# Mutating a nanobody against a bacterial DUF2188 domain-containing protein

The target was a DUF2188 domain-containing protein from bacteria.

Target sequence: MEIVEIHSRDFWFKIVEFLQQNWALINVDESHKATIYFISDTSKVFDKITYSSKDEARNALRRNGFRRFAEDKEAQKFIDPPRPPYKIGNHPNGPRSSSGKFWLS

Starting nanobody, numbered sequentially along the chain: EVQLVESGGGLVQTGDSLRLSCAASGSVSISNNTAWFRQAPGKQRELVARVLVSGRINYADFAKVRFTISRDTAKQTVYLQMSSLRPEDTAVYYCAVYEDLVKYWGQGTQVTVSS

The predicted pose of the binder on its target:
């Protein structure tokens, strides 16, 4: 499986159900574009979305119900972010969108 | 095709203990997020206990003292040790595994606790 290189560890998360958290990391490139990588609990990258800046990416995450993990002390007691390496997911139904069909750009 | 099989349920008395087992086979691995749920007649399915990929364990409040979840990755089996059973624990117990964005459920095993 192809490894996705993501250097940030400032996780964002959304609890989808008891057994599923959707995680996200923002990677900023040299031209200041920010790609949100969506990561499963098993460290598989299942979606990505690119925004013009880190601030735009953060706003999109908040708009879609993601919270920063470092800021949620209660979540830190019950869940743990996925560990590297992060790999392109091999899913029987193919890649899915980051939070379902209702992503608000 | 059956991927998760629960066993160990039965009829017991109040105060008894039981150990439930959930054997995973084929492409399903209990090294993923794994949980026990239960469903009593006329009630919604509720979490009993879960073990995450990290190894972190969470229990529902009613289970914290009396139940223990564990897993044996070599045997691909997850366990629920139940002690001090009460009639309120009567339910079908299901194991579930979340793998690659897909949830797998077992068929369930009945636990009945009489007075």
């Amino acid at each position: 499986m192809e490894i996705v290189e993501i250097h940030s560890r400032d996780f964002w998360f959304k609890i989808v159900e008891f057994l599923q958290q959707n995680w996200a990391l923002i990677n900023v490139d040299e031209s200041h574009k920010a790609t949100i990588y969506f990561i499963s609990d098993t460290s598989k990258v299942f979606d990505k979305i690119t925004y013009s800046s880190k601030d735009e990416a953060r706003n999109a995450l908040r708009r879609n119900g993601f919270r920063r993990f470092a800021e949620d002390k209660e979540a830190q007691k019950f869940i743990d972010p996925p560990r590297p390496p992060y790999k392109i997911g091999n899913h029987p139904n193919g890649p899915r969108s980051s939070s379902g069909k209702f992503w608000l750009s | 095709e059956v991927q998760l099989v629960e066993s160990g349920g039965g009829l017991v008395q109040t105060g008894d203990s039981l150990r439930l087992s959930c054997a995973a086979s084929g492409s399903v691995s209990i090294s993923n997020n794994t949980a026990w749920f239960r469903q009593a007649p006329g009630k919604q399915r509720e979490l009993v206990a879960r073990v995450l990929v990290s190894g972190r364990i969470n229990y529902a409040d009613f289970a914290k003292v009396r139940f223990t979840i564990s897993r044996d990755t070599a045997k691909q089996t997850v366990y629920l040790q139940m002690s001090s059973l009460r009639p309120e624990d009567t339910a079908v117990y299901y194991c579930a595994v979340y793998e690659d964005l897909v949830k797998y459920w077992g068929q369930g095993t009945q636990v009945t606790v009489s007075s």

All structures and effects described here were computed, with outcomes judged from the predicted interface and none measured.

## CDR2 and CDR3 positions

The first candidate changed Leu52 to His in CDR2, and the modelled interface deteriorated sharply. Leu52 had rested against the target's Ile79, whereas the mutant could not be placed reliably. A polar imidazole ring was probably a poor partner for that aliphatic side chain.

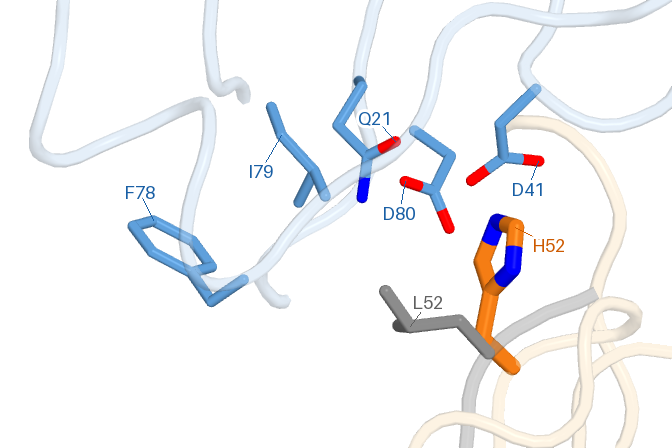
Leu52 to His near target Phe78, Ile79 and Asp80, with the old side chain gray, the new one orange and target residues blue. Throughout, dashed lines are the polar contacts of just the one model drawn; the description keeps to bonds found in a majority of the models.

Mutating Val97 to Phe in CDR3 also brought a large deterioration. The valine had only grazed the target's Leu19, so lost contacts hardly explained why the predicted arrangement became uncertain. The aromatic ring may have disturbed the nanobody's own packing.

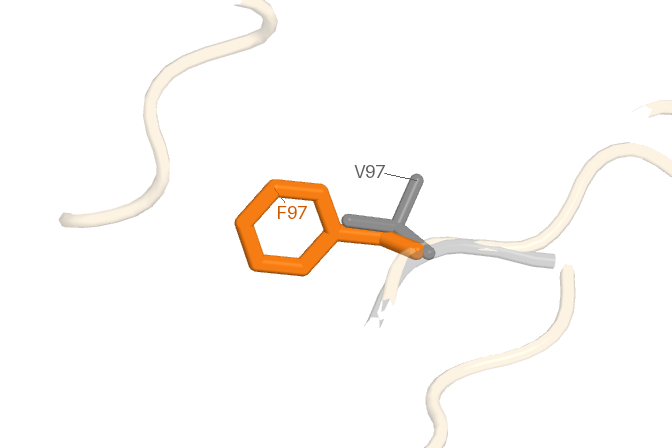
Val97 to Phe, with no target residue close enough to be drawn.

With Asp100 to Asn in CDR3, the modelled interface deteriorated severely. Asp100 had formed a salt bridge with the target's Lys44 and a backbone hydrogen bond to its His91. Asparagine offered a similar shape without the charge and gave no dependable pose, suggesting that the ion pair mattered.

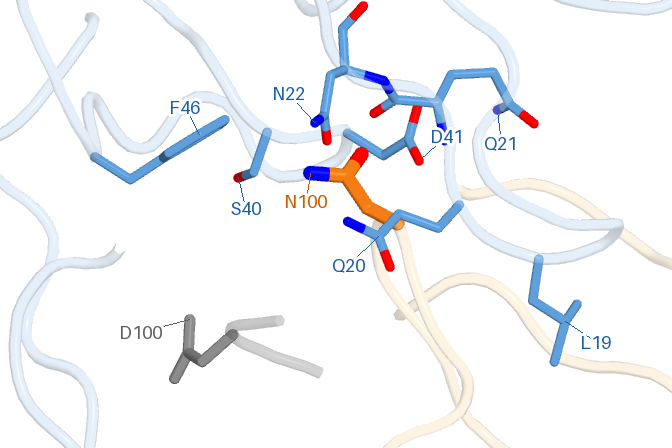
Asp100 to Asn, laid onto the earlier pose, with target Gln20, Ser40, Asp41 and Phe46.

Asp100 to Gln likewise fell far below the baseline, the best design so far. The longer amide could not form a salt bridge with the target's Lys44 either, and the binding mode was again unresolved. Both results pointed to a need for negative charge.

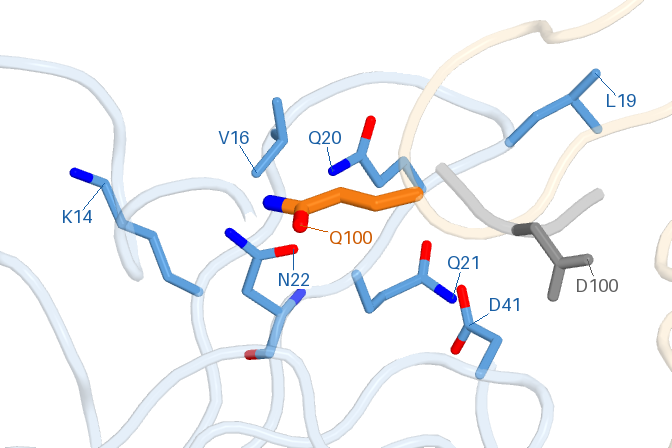
Asp100 to Gln, laid onto the earlier pose, with target Leu19, Gln20, Gln21 and Asp41.

Next door, Leu101 to Val caused a steep deterioration. Leucine had lain against the target's Phe46 and His91; with valine, the model found no convincing placement. Although still hydrophobic, the shorter side chain presumably lacked the reach to cover those rings.

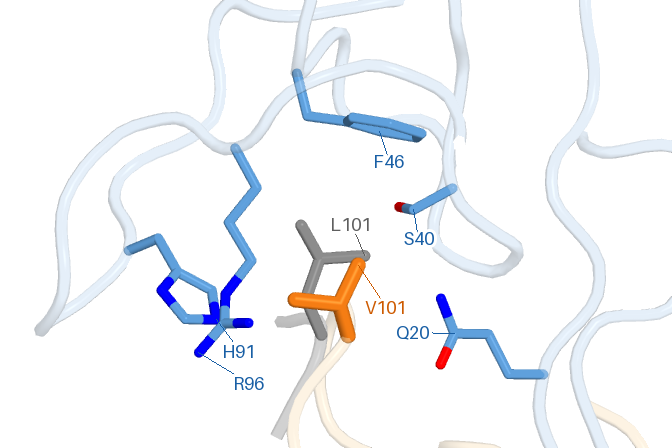
Leu101 to Val, laid onto the earlier pose, with target Ser40, Phe46 and His91.

## Around the target's His91 and Leu19

When CDR3's Val102 was changed to Glu, the modelled interface improved. Valine had brushed the target's His91, glutamate made no persistent contact, and the nanobody's Asp100 stopped packing against target Lys44. These changes did not explain the gain, though a charged side chain may have suited an exposed position. Glu102 entered the baseline.

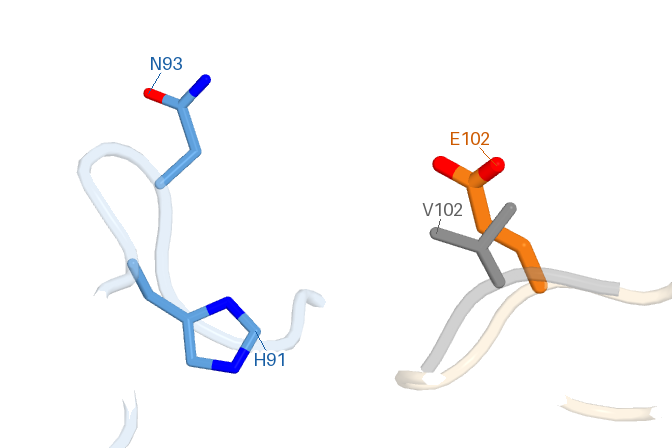
Val102 to Glu, with target His91 and Asn93.

Ala35 to Gly in CDR1 improved the modelled interface further and was carried forward. Alanine had pressed on the target's Leu19, which glycine scarcely reached. The nanobody's framework residue Phe37 now packed against that leucine, while its Arg50 lost packing on target Phe18. Removing the methyl group may have let Leu19 settle closer to the aromatic ring.

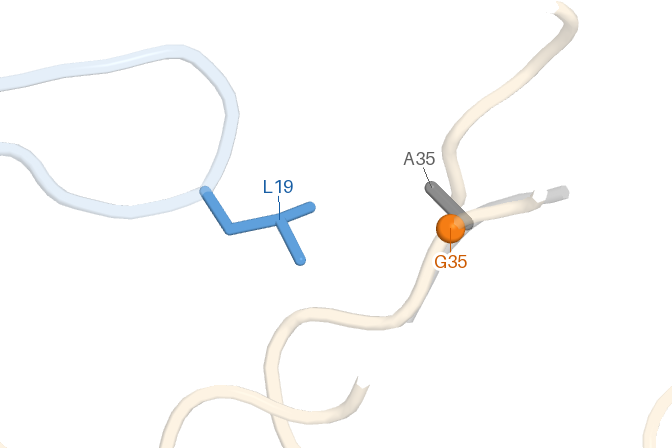
Ala35 to Gly, with target Leu19.

Changing Leu101 to Gly produced a large deterioration. Packing on the target's Phe46 gave way to glancing contact with its His91 and Asn93. In CDR2, Arg56 gained contact with target Ile79, but Arg50 lost a hydrogen bond to the backbone of target Phe78. As with valine, too little side chain seemed to remain to cover Phe46.

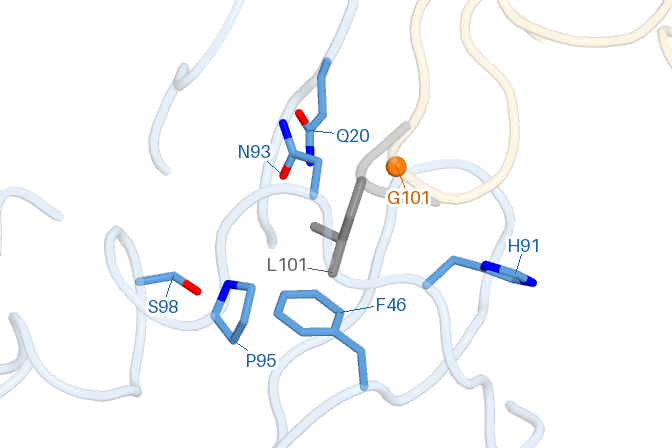
Leu101 to Gly, with target Phe46, His91 and Asn93.

## The target's Asp80 and Leu19 surfaces

The modelled interface deteriorated greatly with Ser54 to Leu in CDR2. Serine had sat against the target's Asp80 and hydrogen-bonded to it. Leucine put a larger hydrocarbon with no donor in its place, a likely reason that the complex had no well-defined pose.

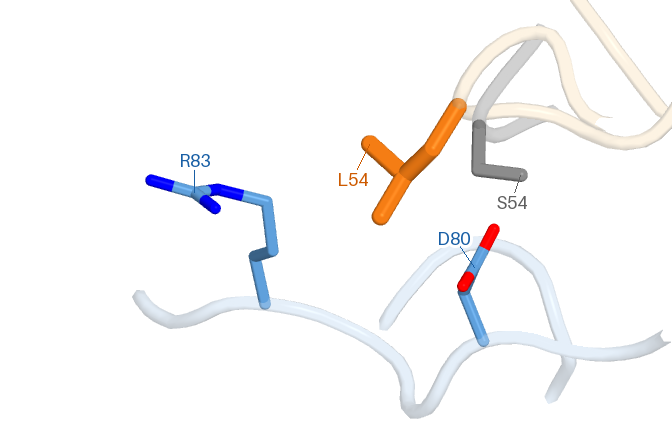
Ser54 to Leu, with target Asp80 and Arg83.

Val97 to Tyr left the modelled interface much poorer. Valine's slight contact with the target's Leu19 again offered little explanation for an unreliable placement. Tyrosine and phenylalanine fared alike, suggesting that this position lacked room for a ring, with or without a hydroxyl.

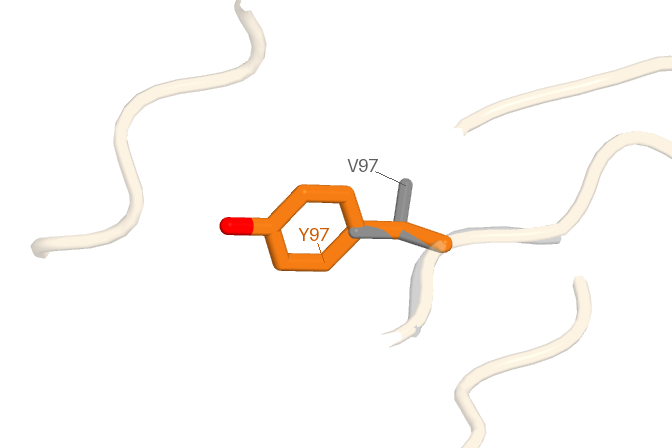
Val97 to Tyr, laid onto the earlier pose, with no target residue near enough to be drawn.

A major deterioration followed Arg56 to Asn in CDR2. Arginine had hydrogen-bonded to the backbone of the target's Gln76 and Lys77, packed along its Lys77 and Phe78, and formed a salt bridge with its Asp80. Short, neutral asparagine probably could not span these partners, and the model failed to settle on an arrangement.

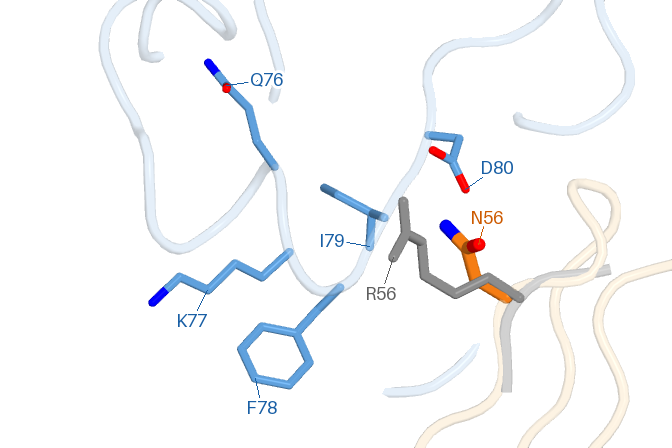
Arg56 to Asn, laid onto the earlier pose, with target Gln76, Lys77, Phe78 and Asp80.

Gly35 to Met made the modelled interface deteriorate drastically. Glycine had left space beside the target's Leu19; methionine yielded no trustworthy complex. The order of glycine, then alanine, then methionine suggested that the target's leucine needed that space.

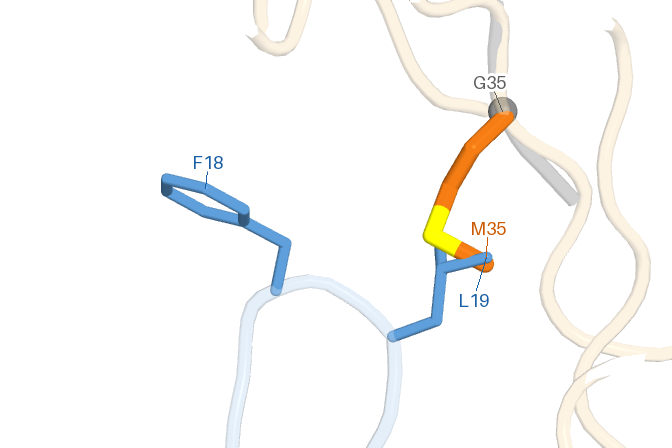
Gly35 to Met, laid onto the earlier pose, with target Phe18 and Leu19.

## Contacts with the target's Gln20, Phe78 and Phe46

The candidate carrying Tyr98 to Ser in CDR3 improved the modelled interface and became the baseline. Tyrosine had packed on the target's Leu19 and Gln20 and hydrogen-bonded to the latter. Serine gave up Gln20 but stayed against Leu19 and gained a hydrogen bond to its backbone. A compact polar residue apparently fitted this loop better than a large ring.

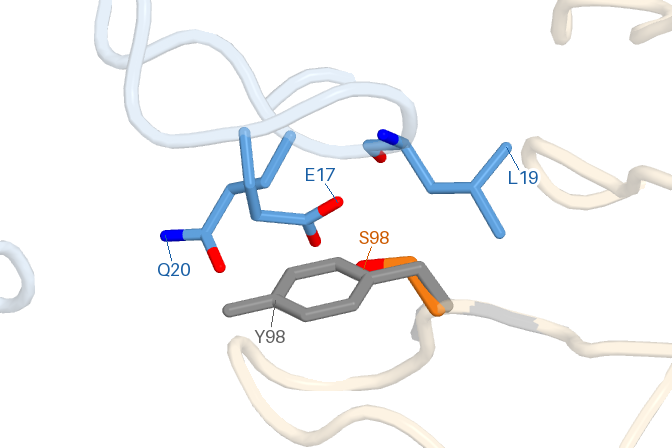
Tyr98 to Ser, with target Glu17, Leu19 and Gln20.

For Arg56 to Trp, the deterioration was severe. Tryptophan had ample surface, but could supply neither the salt bridge to the target's Asp80 nor arginine's spread of hydrogen-bond donors, and its pose remained in doubt. Taken with asparagine, this suggested a need for a long, positively charged side chain.

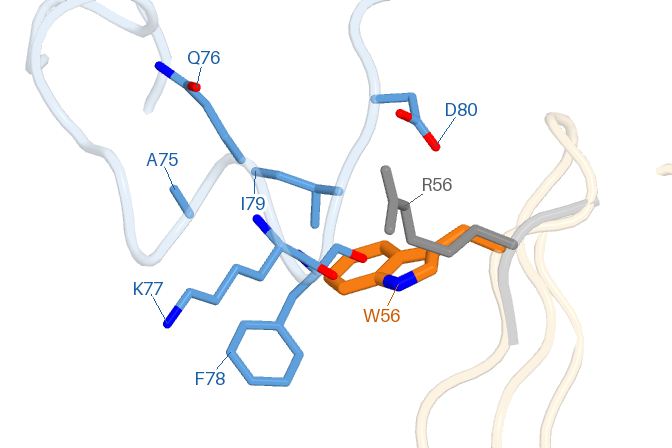
Arg56 to Trp, laid onto the earlier pose, with target Gln76, Lys77, Phe78 and Asp80.

Asn58 to Gly in CDR2 also made the modelled interface far worse. Asparagine had leaned on the target's Phe78, whereas glycine held no lasting contact, and the nanobody's Arg50 lost its hydrogen bond to the backbone of target Phe18. The side chain may have both covered Phe78 and steadied the neighboring arginine.

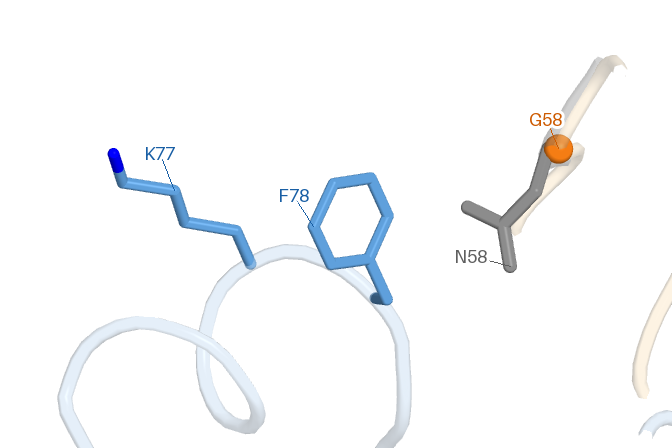
Asn58 to Gly, with target Lys77 and Phe78.

After Leu101 was mutated to Pro, the modelled interface deteriorated heavily. Proline packed on the target's His91 and Pro92 instead of Phe46. The nanobody's Asp100 lost its salt bridge to target Lys44, and its Lys103 came off target Leu19. Like valine and glycine, proline lacked leucine's reach, and its rigid ring may also have reshaped CDR3.

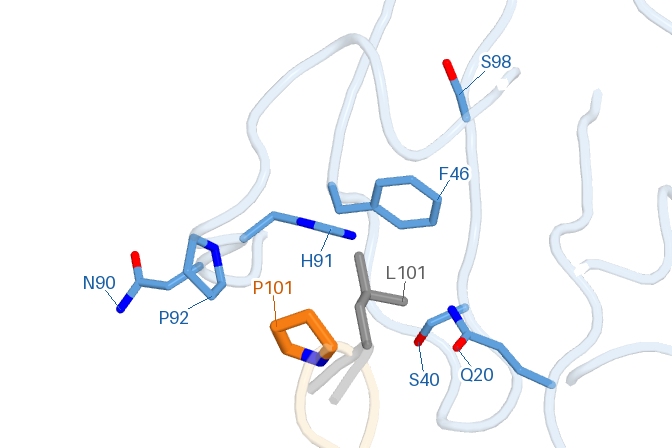
Leu101 to Pro, with target Phe46, His91 and Pro92.

## Beside the target's Leu19

Ser98 to Lys resulted in a large deterioration. Serine had nestled against the target's Leu19 and bonded to its backbone, while the lysine variant could not be positioned with confidence. Size alone was an unlikely cause, since tyrosine had been accommodated; a flexible, positively charged chain probably suited the spot poorly.

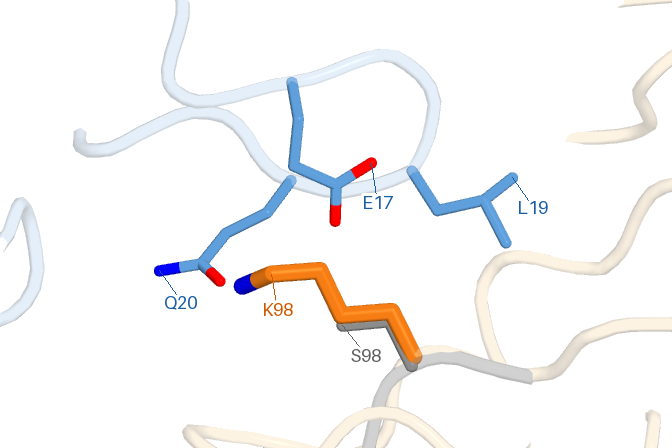
Ser98 to Lys, laid onto the earlier pose, with target Glu17, Leu19 and Gln20.

With Ser98 to Asn, the modelled interface was essentially unchanged. Asparagine kept both the packing on the target's Leu19 and the hydrogen bond to its backbone, so either small, neutral polar residue appeared to serve. Serine stayed in the baseline.

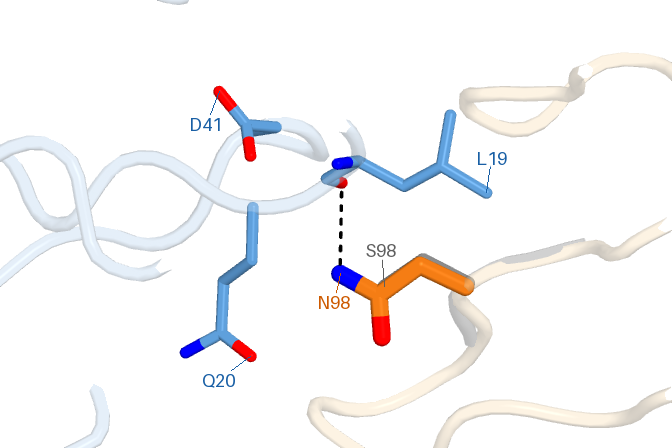
Ser98 to Asn, with target Leu19, Gln20 and Asp41.

Thr34 to Glu in CDR1 made the modelled interface deteriorate substantially. Both residues only skimmed the target's Leu19, but the nanobody's Asn33 lost its packing on target Asp41. New contacts from the nanobody's Arg50, Asn58 and Leu101, to target Leu19, Phe78 and Ser40 respectively, did not compensate. The cause was unclear, though the longer, charged side chain may have displaced CDR1.

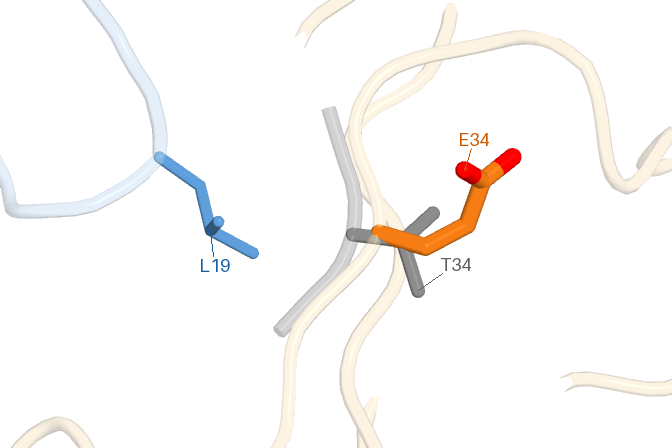
Thr34 to Glu, with target Leu19.

## The interface as a whole

The best design combined Ala35 to Gly, Tyr98 to Ser and Val102 to Glu. Its modelled interface was greatly improved over the start and was predicted with confidence.

Final sequence: EVQLVESGGGLVQTGDSLRLSCAASGSVSISNNTGWFRQAPGKQRELVARVLVSGRINYADFAKVRFTISRDTAKQTVYLQMSSLRPEDTAVYYCAVSEDLEKYWGQGTQVTVSS

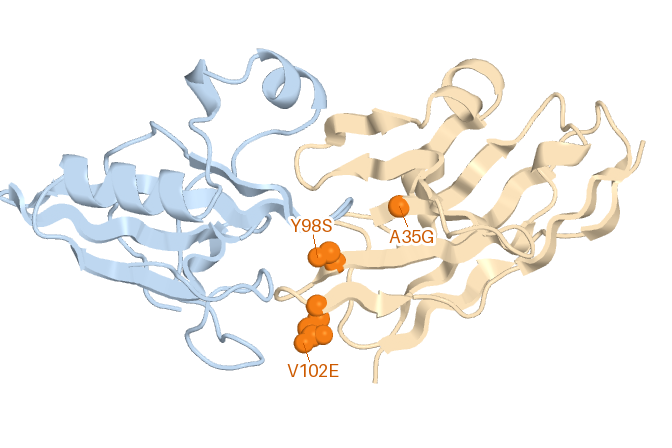
The final complex, with the target pale blue, the nanobody pale orange and the side chains that differ from the start as orange spheres.

Around the target's Leu19, the predictions favored space and compact polar partners: glycine at nanobody position 35 and serine or asparagine at 98. The nanobody's Phe37 and Leu47 packed on target Phe18, Arg50 bonded to the target's backbone, Asn33 bonded to target Leu19 and Asp41, and Lys103 paired with target Glu17, although none of these positions was mutated.

Along the target's stretch from Gln76 to Asp80, the predictions favored the existing CDR2 residues: hydrophobic Leu52 against Ile79, a small hydrogen-bond donor at 54 and arginine at 56 for Asp80, and Asn58 against Phe78. In CDR3, they favored acidic Asp100 opposite target Lys44 and the full reach of Leu101 onto target Phe46. Glu102, which touched target Pro92 in the final model, was preferred to valine for uncertain reasons.

The predictions argued against bulk at nanobody position 35, aromatic rings at 97, lysine at 98 and glutamate at 34. They equally disfavored putting histidine at 52 or leucine at 54, removing the charge at 56 or 100, and shortening the side chain at 58 or 101.